Variants of a minibinder against a Coriobacteriaceae HAD family hydrolase

Target, a HAD family hydrolase from Coriobacteriaceae: MAYPPVFVFDCDGTLLDSMGMWLSCQPKLLASYGVETTPDDFARFEHLSFEDECAAYHETWGVGNSGKEVLDRFNDMLEQEYSQNIVVLPGVVDFLESASEAGIALAIATSTPAHLVRLGLSANGLDRFFPEVTTTGEAGRSKEHPDVYDLALRRACERCNLADVSRSDVWVFEDAPFGLLSAGRAGYNTVGIFDPAGRGTREEVFSLADIAIDSFKELSLKRIAEYPASSHAGGSLSLDAEGRS

Starting binder: MEEFLASLSDEELKELRIALGDLKHEIWDKAFDEEGEPSPEVRAVMRALNRVLKAILREEERREKRR

Modelled complex:
Amino acid sequence: MAYPPVFVFDCDGTLLDSMGMWLSCQPKLLASYGVETTPDDFARFEHLSFEDECAAYHETWGVGNSGKEVLDRFNDMLEQEYSQNIVVLPGVVDFLESASEAGIALAIATSTPAHLVRLGLSANGLDRFFPEVTTTGEAGRSKEHPDVYDLALRRACERCNLADVSRSDVWVFEDAPFGLLSAGRAGYNTVGIFDPAGRGTREEVFSLADIAIDSFKELSLKRIAEYPASSHAGGSLSLDAEGRS
Amino acid sequence: MEEFLASLSDEELKELRIALGDLKHEIWDKAFDEEGEPSPEVRAVMRALNRVLKAILREEERREKRR
Repeated sequence: MAYPPVFVFDCDGTLLDSMGMWLSCQPKLLASYGVETTPDDFARFEHLSFEDECAAYHETWGVGNSGKEVLDRFNDMLEQEYSQNIVVLPGVVDFLESASEAGIALAIATSTPAHLVRLGLSANGLDRFFPEVTTTGEAGRSKEHPDVYDLALRRACERCNLADVSRSDVWVFEDAPFGLLSAGRAGYNTVGIFDPAGRGTREEVFSLADIAIDSFKELSLKRIAEYPASSHAGGSLSLDAEGRS
Repeated sequence: MEEFLASLSDEELKELRIALGDLKHEIWDKAFDEEGEPSPEVRAVMRALNRVLKAILREEERREKRR
């Protein structure tokens, strides 16, 4: 049985049951300063870095002594959540163990600061599967682009001495519709995981992924390995000429 | 097929993608639940569904780039 050489995983909403925390963390931060907010209050900040977003909170609501103090409190809050409250999604450990036993290289590609991801992995015993965590900050663009998946793939291939791995040999695991879309358009195979705590609908996730699941308990390596691929035998990390549309 | 897909409204294209995606996942899940191995007929249907779904995604991408 020939298994894919590399799996690239999103973390939040895919491996860790953290989306409920992420959807509530900004209102919780402002509430800790005594500020009541509505969901509309945060839309204008969604493109900002954490540092810029916290500076904007200081300017908008007068919270804290500085943007840096707001950022420090936010980071402390997030660190506590990842180290103490966030757990793995169902079936994840068993699936990662089976993939590791099969010799599949495992990588993380995330929009979350690597420090927080590492706390959550360590608290849940998953750090043994993931020697590195690759972030969109390192890749330079958001998950609307495939850069973070490409970087995670490159790092996994270097670590494991894998040559001539193309995107079509690789499976990306994601809960976010935009991540499934960008990975799929780039030529990656995708597994979509529906997280009911996330903002995407099940219909949306299922419509964008090659394989879609409600839980890792439903997934086996055989189901992935036998999936009818649209391309290809081992090549470079770049897309072939027909995939660049 | 590309001409046909280009004639659909944004909503029609989205709803078609959702419906075919659901069908695809049901077919693939059942192939492993009952037999543990997909039949040649299931594999052929999966290839066809994947071709249509990819064409839909390309058409949606083309529309996004024009906005």

All structures and binding outcomes described here are computational predictions, and none has been measured experimentally.

1. His25Arg/Lys54Arg is predicted to destabilize the complex strongly relative to the starting binder, which remains the running best. His25, in binder helix 2, hydrogen-bonds to the backbone of target Phe206 and lies against Phe206, Ile211 and Ala212. Lys54, in binder helix 3, hydrogen-bonds to target Ser230. The variant cannot be placed reliably. A long, charged arginine may fit poorly in the largely nonpolar site of His25, although neither edit is tested alone.

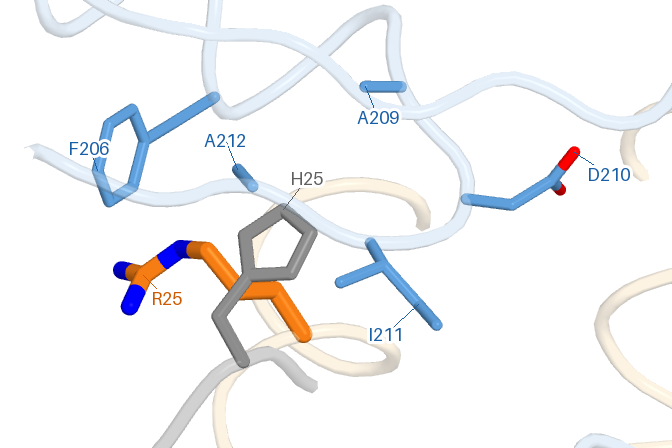
His25Arg, with the old side chain in gray, the new one in orange, and target Phe206, Ala209, Asp210, Ile211 and Ala212 in blue. In every panel, a dashed line is a polar contact in that particular model; the description keeps to bonds found in a majority of the models.

2. For Trp28His/Phe32Asp/Arg43Tyr, a large destabilization is predicted, and the edits are dropped. On binder helix 2, Trp28 hydrogen-bonds to the backbone of target Arg223 and covers Arg223, Glu226, Tyr227 and Pro228, while Phe32 rests on target Lys222, Arg223 and Glu226. Binder Arg43, in helix 3, forms a salt bridge and a backbone hydrogen bond with target Glu226. The variant's position is uncertain, plausibly because it gives up both aromatic surface and a complementary charge.

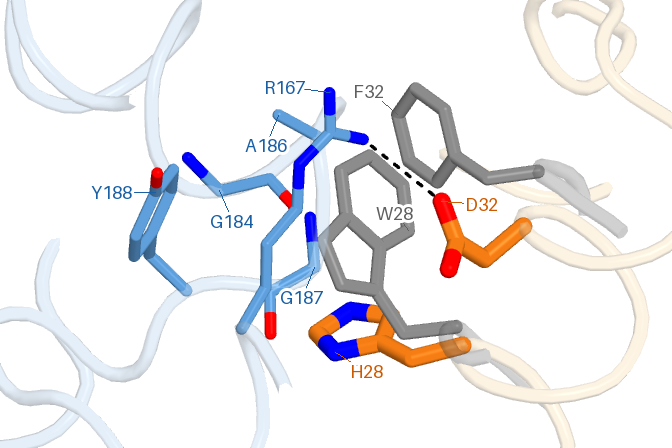
Trp28His/Phe32Asp, with the previous binder superposed on the variant, beside target Arg167, Gly184, Ala186, Gly187 and Tyr188.

3. Lys24Tyr/His25Phe/Leu57Thr is predicted to destabilize the complex severely and is not retained. Binder Lys24, in helix 2, hydrogen-bonds to target Tyr227 and to the backbone of Ala209 and Asp210. Binder Leu57, in helix 3, only grazes target Leu181, Arg185 and Leu208. No dependable arrangement emerges for the variant. Lost backbone bonds are a possible cause, since phenylalanine lacks the polar ring nitrogens of histidine and tyrosine cannot reproduce the bonding of a lysine amine.

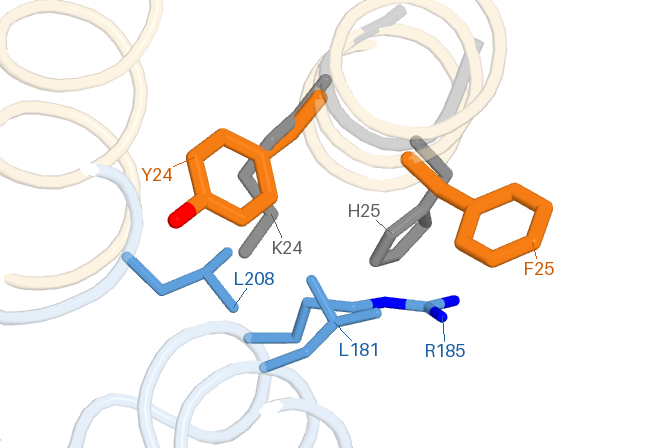
Lys24Tyr/His25Phe, with the previous binder superposed on the variant, beside target Leu181, Arg185 and Leu208.

4. Ile18Tyr/Glu61Arg is predicted to stabilize the complex and becomes the running best. In binder helix 2, Tyr18 keeps the contacts of isoleucine with target Glu203 and Ser207 and also reaches Glu204. In helix 3, binder Arg61 lies against target Arg185 as the glutamate does, but brings like charges together. The broader tyrosine ring may help, although the edits are not separated and the contacts reveal no benefit from the charge reversal.

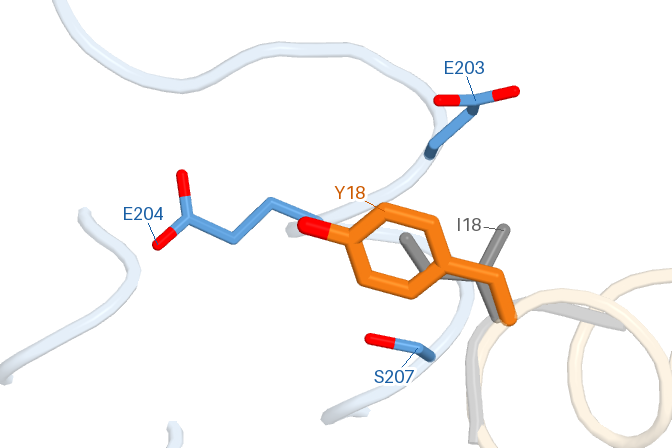
Ile18Tyr with target Glu203, Glu204 and Ser207.

5. Asp29Asn/Leu53Ser leaves predicted stability about the same and is not carried forward. At binder position 29, in helix 2, a salt bridge to target Arg223 becomes a hydrogen bond. Position 53, in helix 3, loses a marginal contact with target Ser207. Elsewhere, binder Lys24 loses its bonds to the target backbone, while binder Asn50 gains packing against target Tyr227 and binder Lys54 pairs with target Asp210. These gains and losses may cancel.

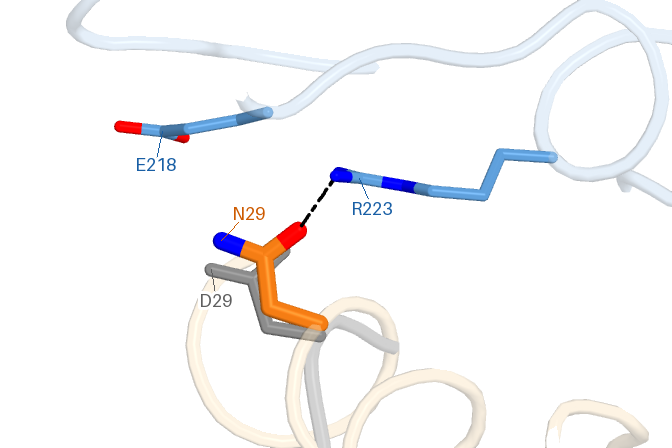
Asp29Asn with target Glu218 and Arg223.

6. With Met46Val/Arg47Gly/Asn50Arg, all in binder helix 3, the complex is predicted to be stabilized, and this variant becomes the running best. Whereas Asn50 hydrogen-bonds to target Tyr227, Arg50 forms a salt bridge with target Asp210, hydrogen-bonds to Asn189 and the Pro228 backbone, and lies along Asp210, Tyr227 and Ser230. Binder Val46 adds target Pro228 to the Tyr227 contact made by methionine, and binder Lys54 now rests against target Ser230. Binder position 47 remains peripheral. The reach and charge of Arg50 offer the likeliest explanation, but its contribution is not isolated.

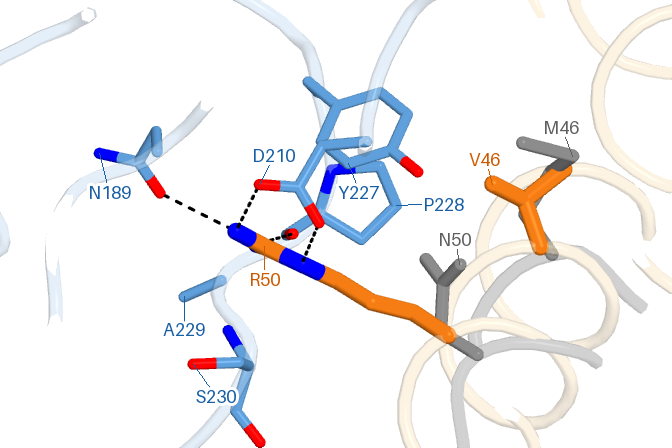
Met46Val/Asn50Arg with target Asn189, Asp210, Tyr227, Pro228, Ala229 and Ser230.

7. Tyr18Met/His25Pro/Trp28Met is predicted to destabilize the complex greatly, so the running best stands. The edits remove rings from binder helix 2, including those of His25 and Trp28, which hydrogen-bond to the target backbone. Neither proline nor methionine can donate such side-chain bonds, and proline may also distort the helix. The variant's placement is too uncertain for new contacts to be assigned.

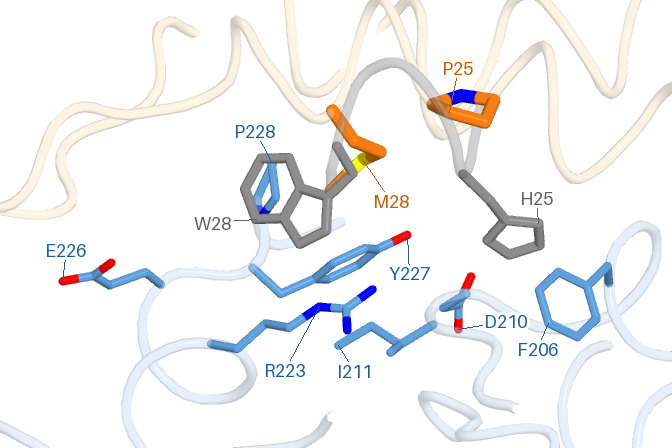
His25Pro/Trp28Met with target Phe206, Asp210, Ile211, Arg223, Glu226, Tyr227 and Pro228.

8. The single edit Gly21Ala is predicted to stabilize the complex and joins the running best. Gly21, in binder helix 2, only brushes target Phe206 and Ser207, whereas alanine sits against Ser207. The added methyl group probably fills a small gap, and the greater helix propensity of alanine may also contribute.

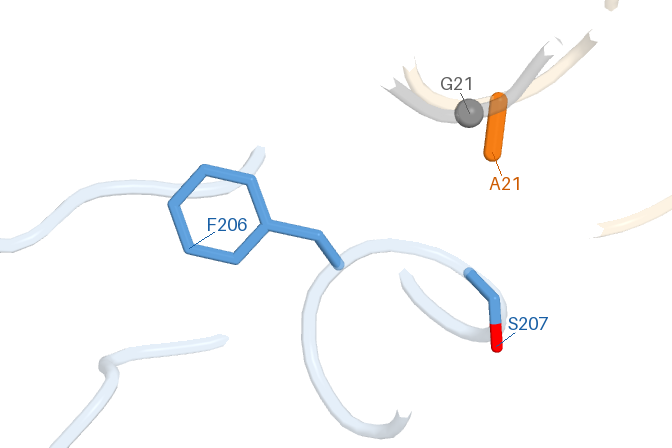
Gly21Ala with target Phe206 and Ser207.

9. Ser7Thr/Tyr18Ile/Arg61Tyr makes no appreciable difference to predicted stability and is not kept. Binder position 7, in helix 1, has no persistent target contact with either side chain. Ile18 retains target Glu203 but loses Ser207, and Tyr61 contacts target Arg185 without the like-charge pairing. Salt bridges from binder Asp33 and Glu64 to target Arg223 and Arg185, respectively, disappear. Tyr18 seems dispensable here, unless another edit compensates.

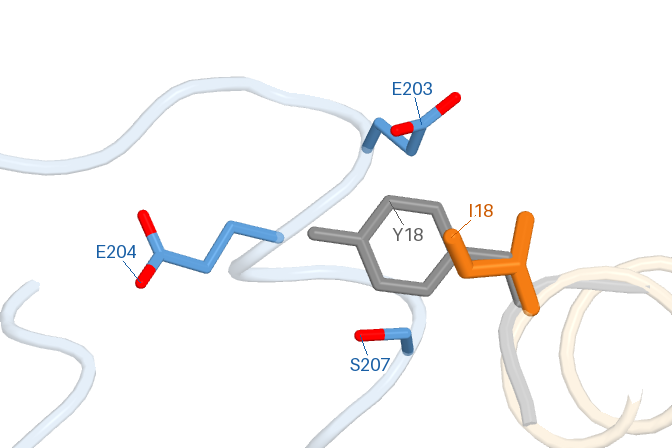
Tyr18Ile with target Glu203, Glu204 and Ser207.

10. Ser7Thr/Tyr18Ile/Arg51Ser is predicted to be roughly neutral, leaving the running best unchanged. Binder Thr7 again makes no lasting contact, and Ile18 touches only target Glu203. In helix 3, binder position 51 trades packing against target Ser230 and His232 for a hydrogen bond to the Ser231 backbone. The bridge from binder Asp33 to target Arg223 is lost. This repeated tolerance of isoleucine cautions against crediting Tyr18 alone for the gain in variant 4.

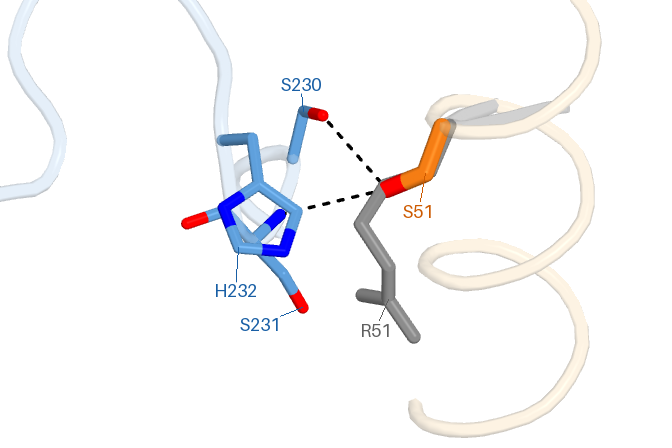
Arg51Ser with target Ser230, Ser231 and His232.

11. Arg50Phe/Lys54His, in binder helix 3, is predicted to destabilize the complex sharply and is discarded. The binder adopts a different placement, with Phe50 against target Ser83 through Val87 and His54 against target Gln84. In the running best, Lys54 makes only glancing contacts, while Arg50 bonds to target Asn189, Asp210 and the Pro228 backbone. Phenylalanine cannot form those bonds, which makes their loss the more probable cause, though the edits are tested only together.

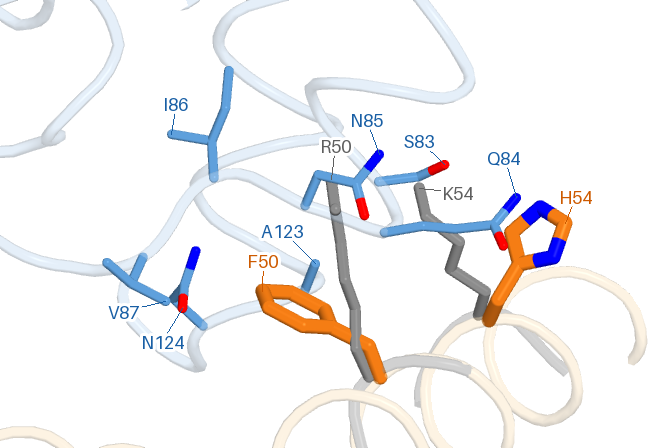
Arg50Phe/Lys54His, with the previous binder superposed on the variant, beside target Ser83 through Val87, Ala123 and Asn124.

12. After Arg61Gln, predicted stability is essentially unchanged, and the edit is not adopted. Glutamine preserves the contact with target Arg185 and removes the adjacent positive charge, while binder Asp33 loses its bridge to target Arg223. Repulsion at position 61 may therefore be minor, or its relief may be offset by that loss.

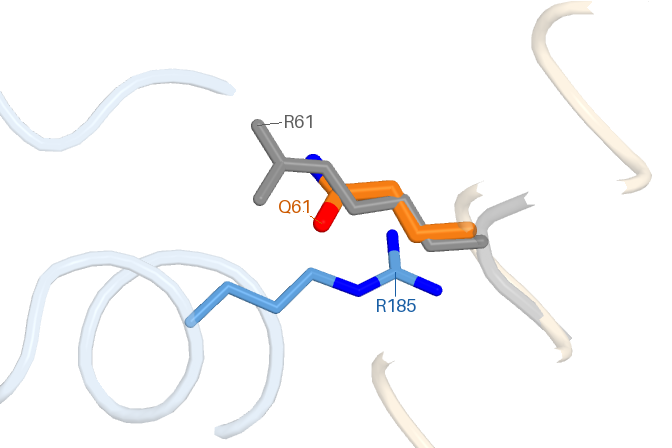
Arg61Gln with target Arg185.

13. Trp28Phe/Glu37Asp is predicted to destabilize the complex and is set aside. Binder Phe28 still meets target Glu226, Tyr227 and Pro228, but lacks both the packing and the backbone hydrogen bond that tryptophan makes with Arg223. In the binder loop, position 37 loses a salt bridge to target Lys222 and sits near the like-charged Glu226. Binder Phe32 and Asp33 lose contacts with target Glu226 and Arg223, respectively, although binder Arg50 gains packing against target Asp210. The missing indole, the displaced acid or both could be responsible.

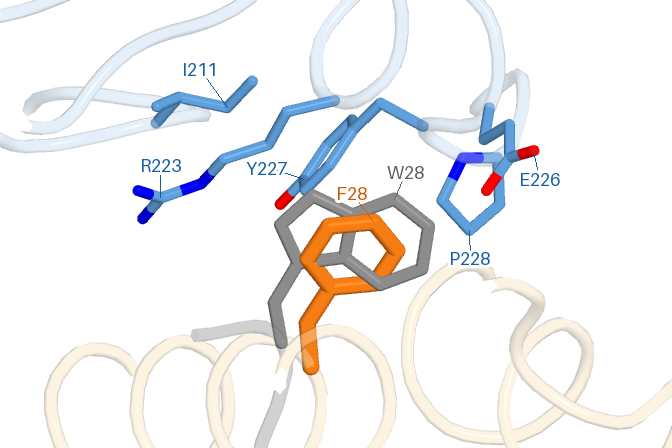
Trp28Phe with target Ile211, Arg223, Glu226, Tyr227 and Pro228.

14. Arg61Leu is predicted neither to stabilize nor to destabilize the complex appreciably, and the running best keeps arginine. Leucine lies against target Arg185 without a competing charge. Because charged, polar and nonpolar side chains fare alike here, this contact appears to have little chemical preference among those tried in place of arginine.

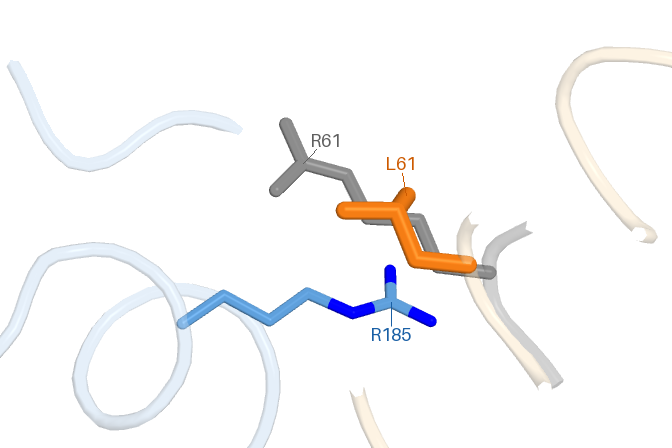
Arg61Leu with target Arg185.

15. For Ala21Trp/Val46Gln/Arg51Asp, the prediction is a much less stable complex, and the edits are rejected. In the running best, binder Ala21 contacts target Ser207, binder Val46 meets target Tyr227 and Pro228, and binder Arg51 meets target Ser230 and His232. The variant has no reliable binding geometry. Tryptophan may overfill the space that suits alanine, although the added polarity at 46 and reversed charge at 51 could also matter.

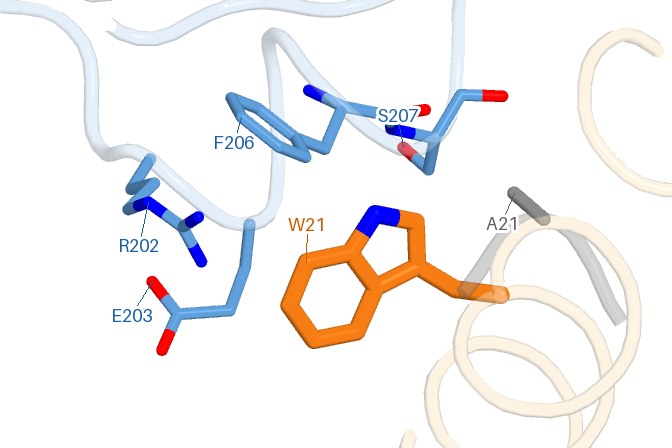
Ala21Trp with target Arg202, Glu203, Phe206 and Ser207.

The overall best is variant 8, which carries Ile18Tyr/Gly21Ala/Met46Val/Arg47Gly/Asn50Arg/Glu61Arg. It is predicted to form a far more stable complex than the starting binder, with a confidently modelled interface.

Final binder: MEEFLASLSDEELKELRYALADLKHEIWDKAFDEEGEPSPEVRAVVGALRRVLKAILREERRREKRR

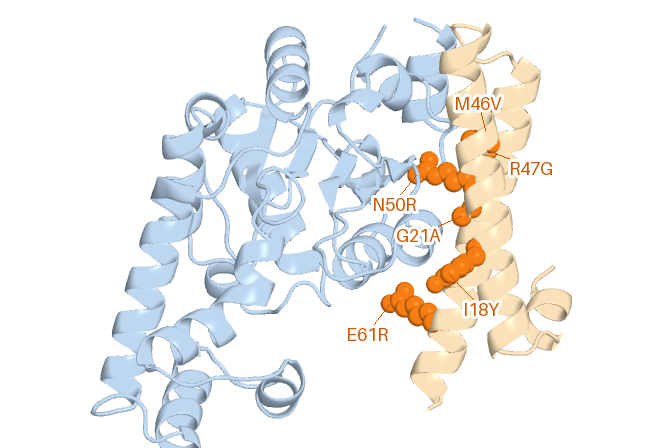
The whole final complex, with the target in pale blue, the binder in pale orange and side chains that differ from the start as orange spheres.

Against this target, the predictions favor a binder whose helix 2 combines close packing with hydrogen bonds to the target backbone. Binder Lys24 supplies an amine for target Ala209 and Asp210, binder His25 a compact polar ring for target Phe206, and binder Trp28 an indole that bonds to target Arg223 and covers Tyr227 and Pro228. Nearby, binder Phe32 extends the aromatic surface and Glu37 pairs with target Lys222. On helix 3, the favored combination includes a long, positive Arg50 facing target Asp210, a nonpolar Val46 against target Tyr227 and Pro228, and Arg43 paired with target Glu226. These preferences are inferred from combined edits, and only the gain from alanine at binder position 21, facing target Ser207, is isolated.

Binder positions 7, 18, 29, 51, 53 and 61 tolerate at least some substitution with little predicted effect. The predictions disfavor variants that replace the hydrogen-bond donors at binder positions 24, 25, 28 or 50, even with aromatic rings, as well as those that put a bulky side chain at 21 or a proline within helix 2.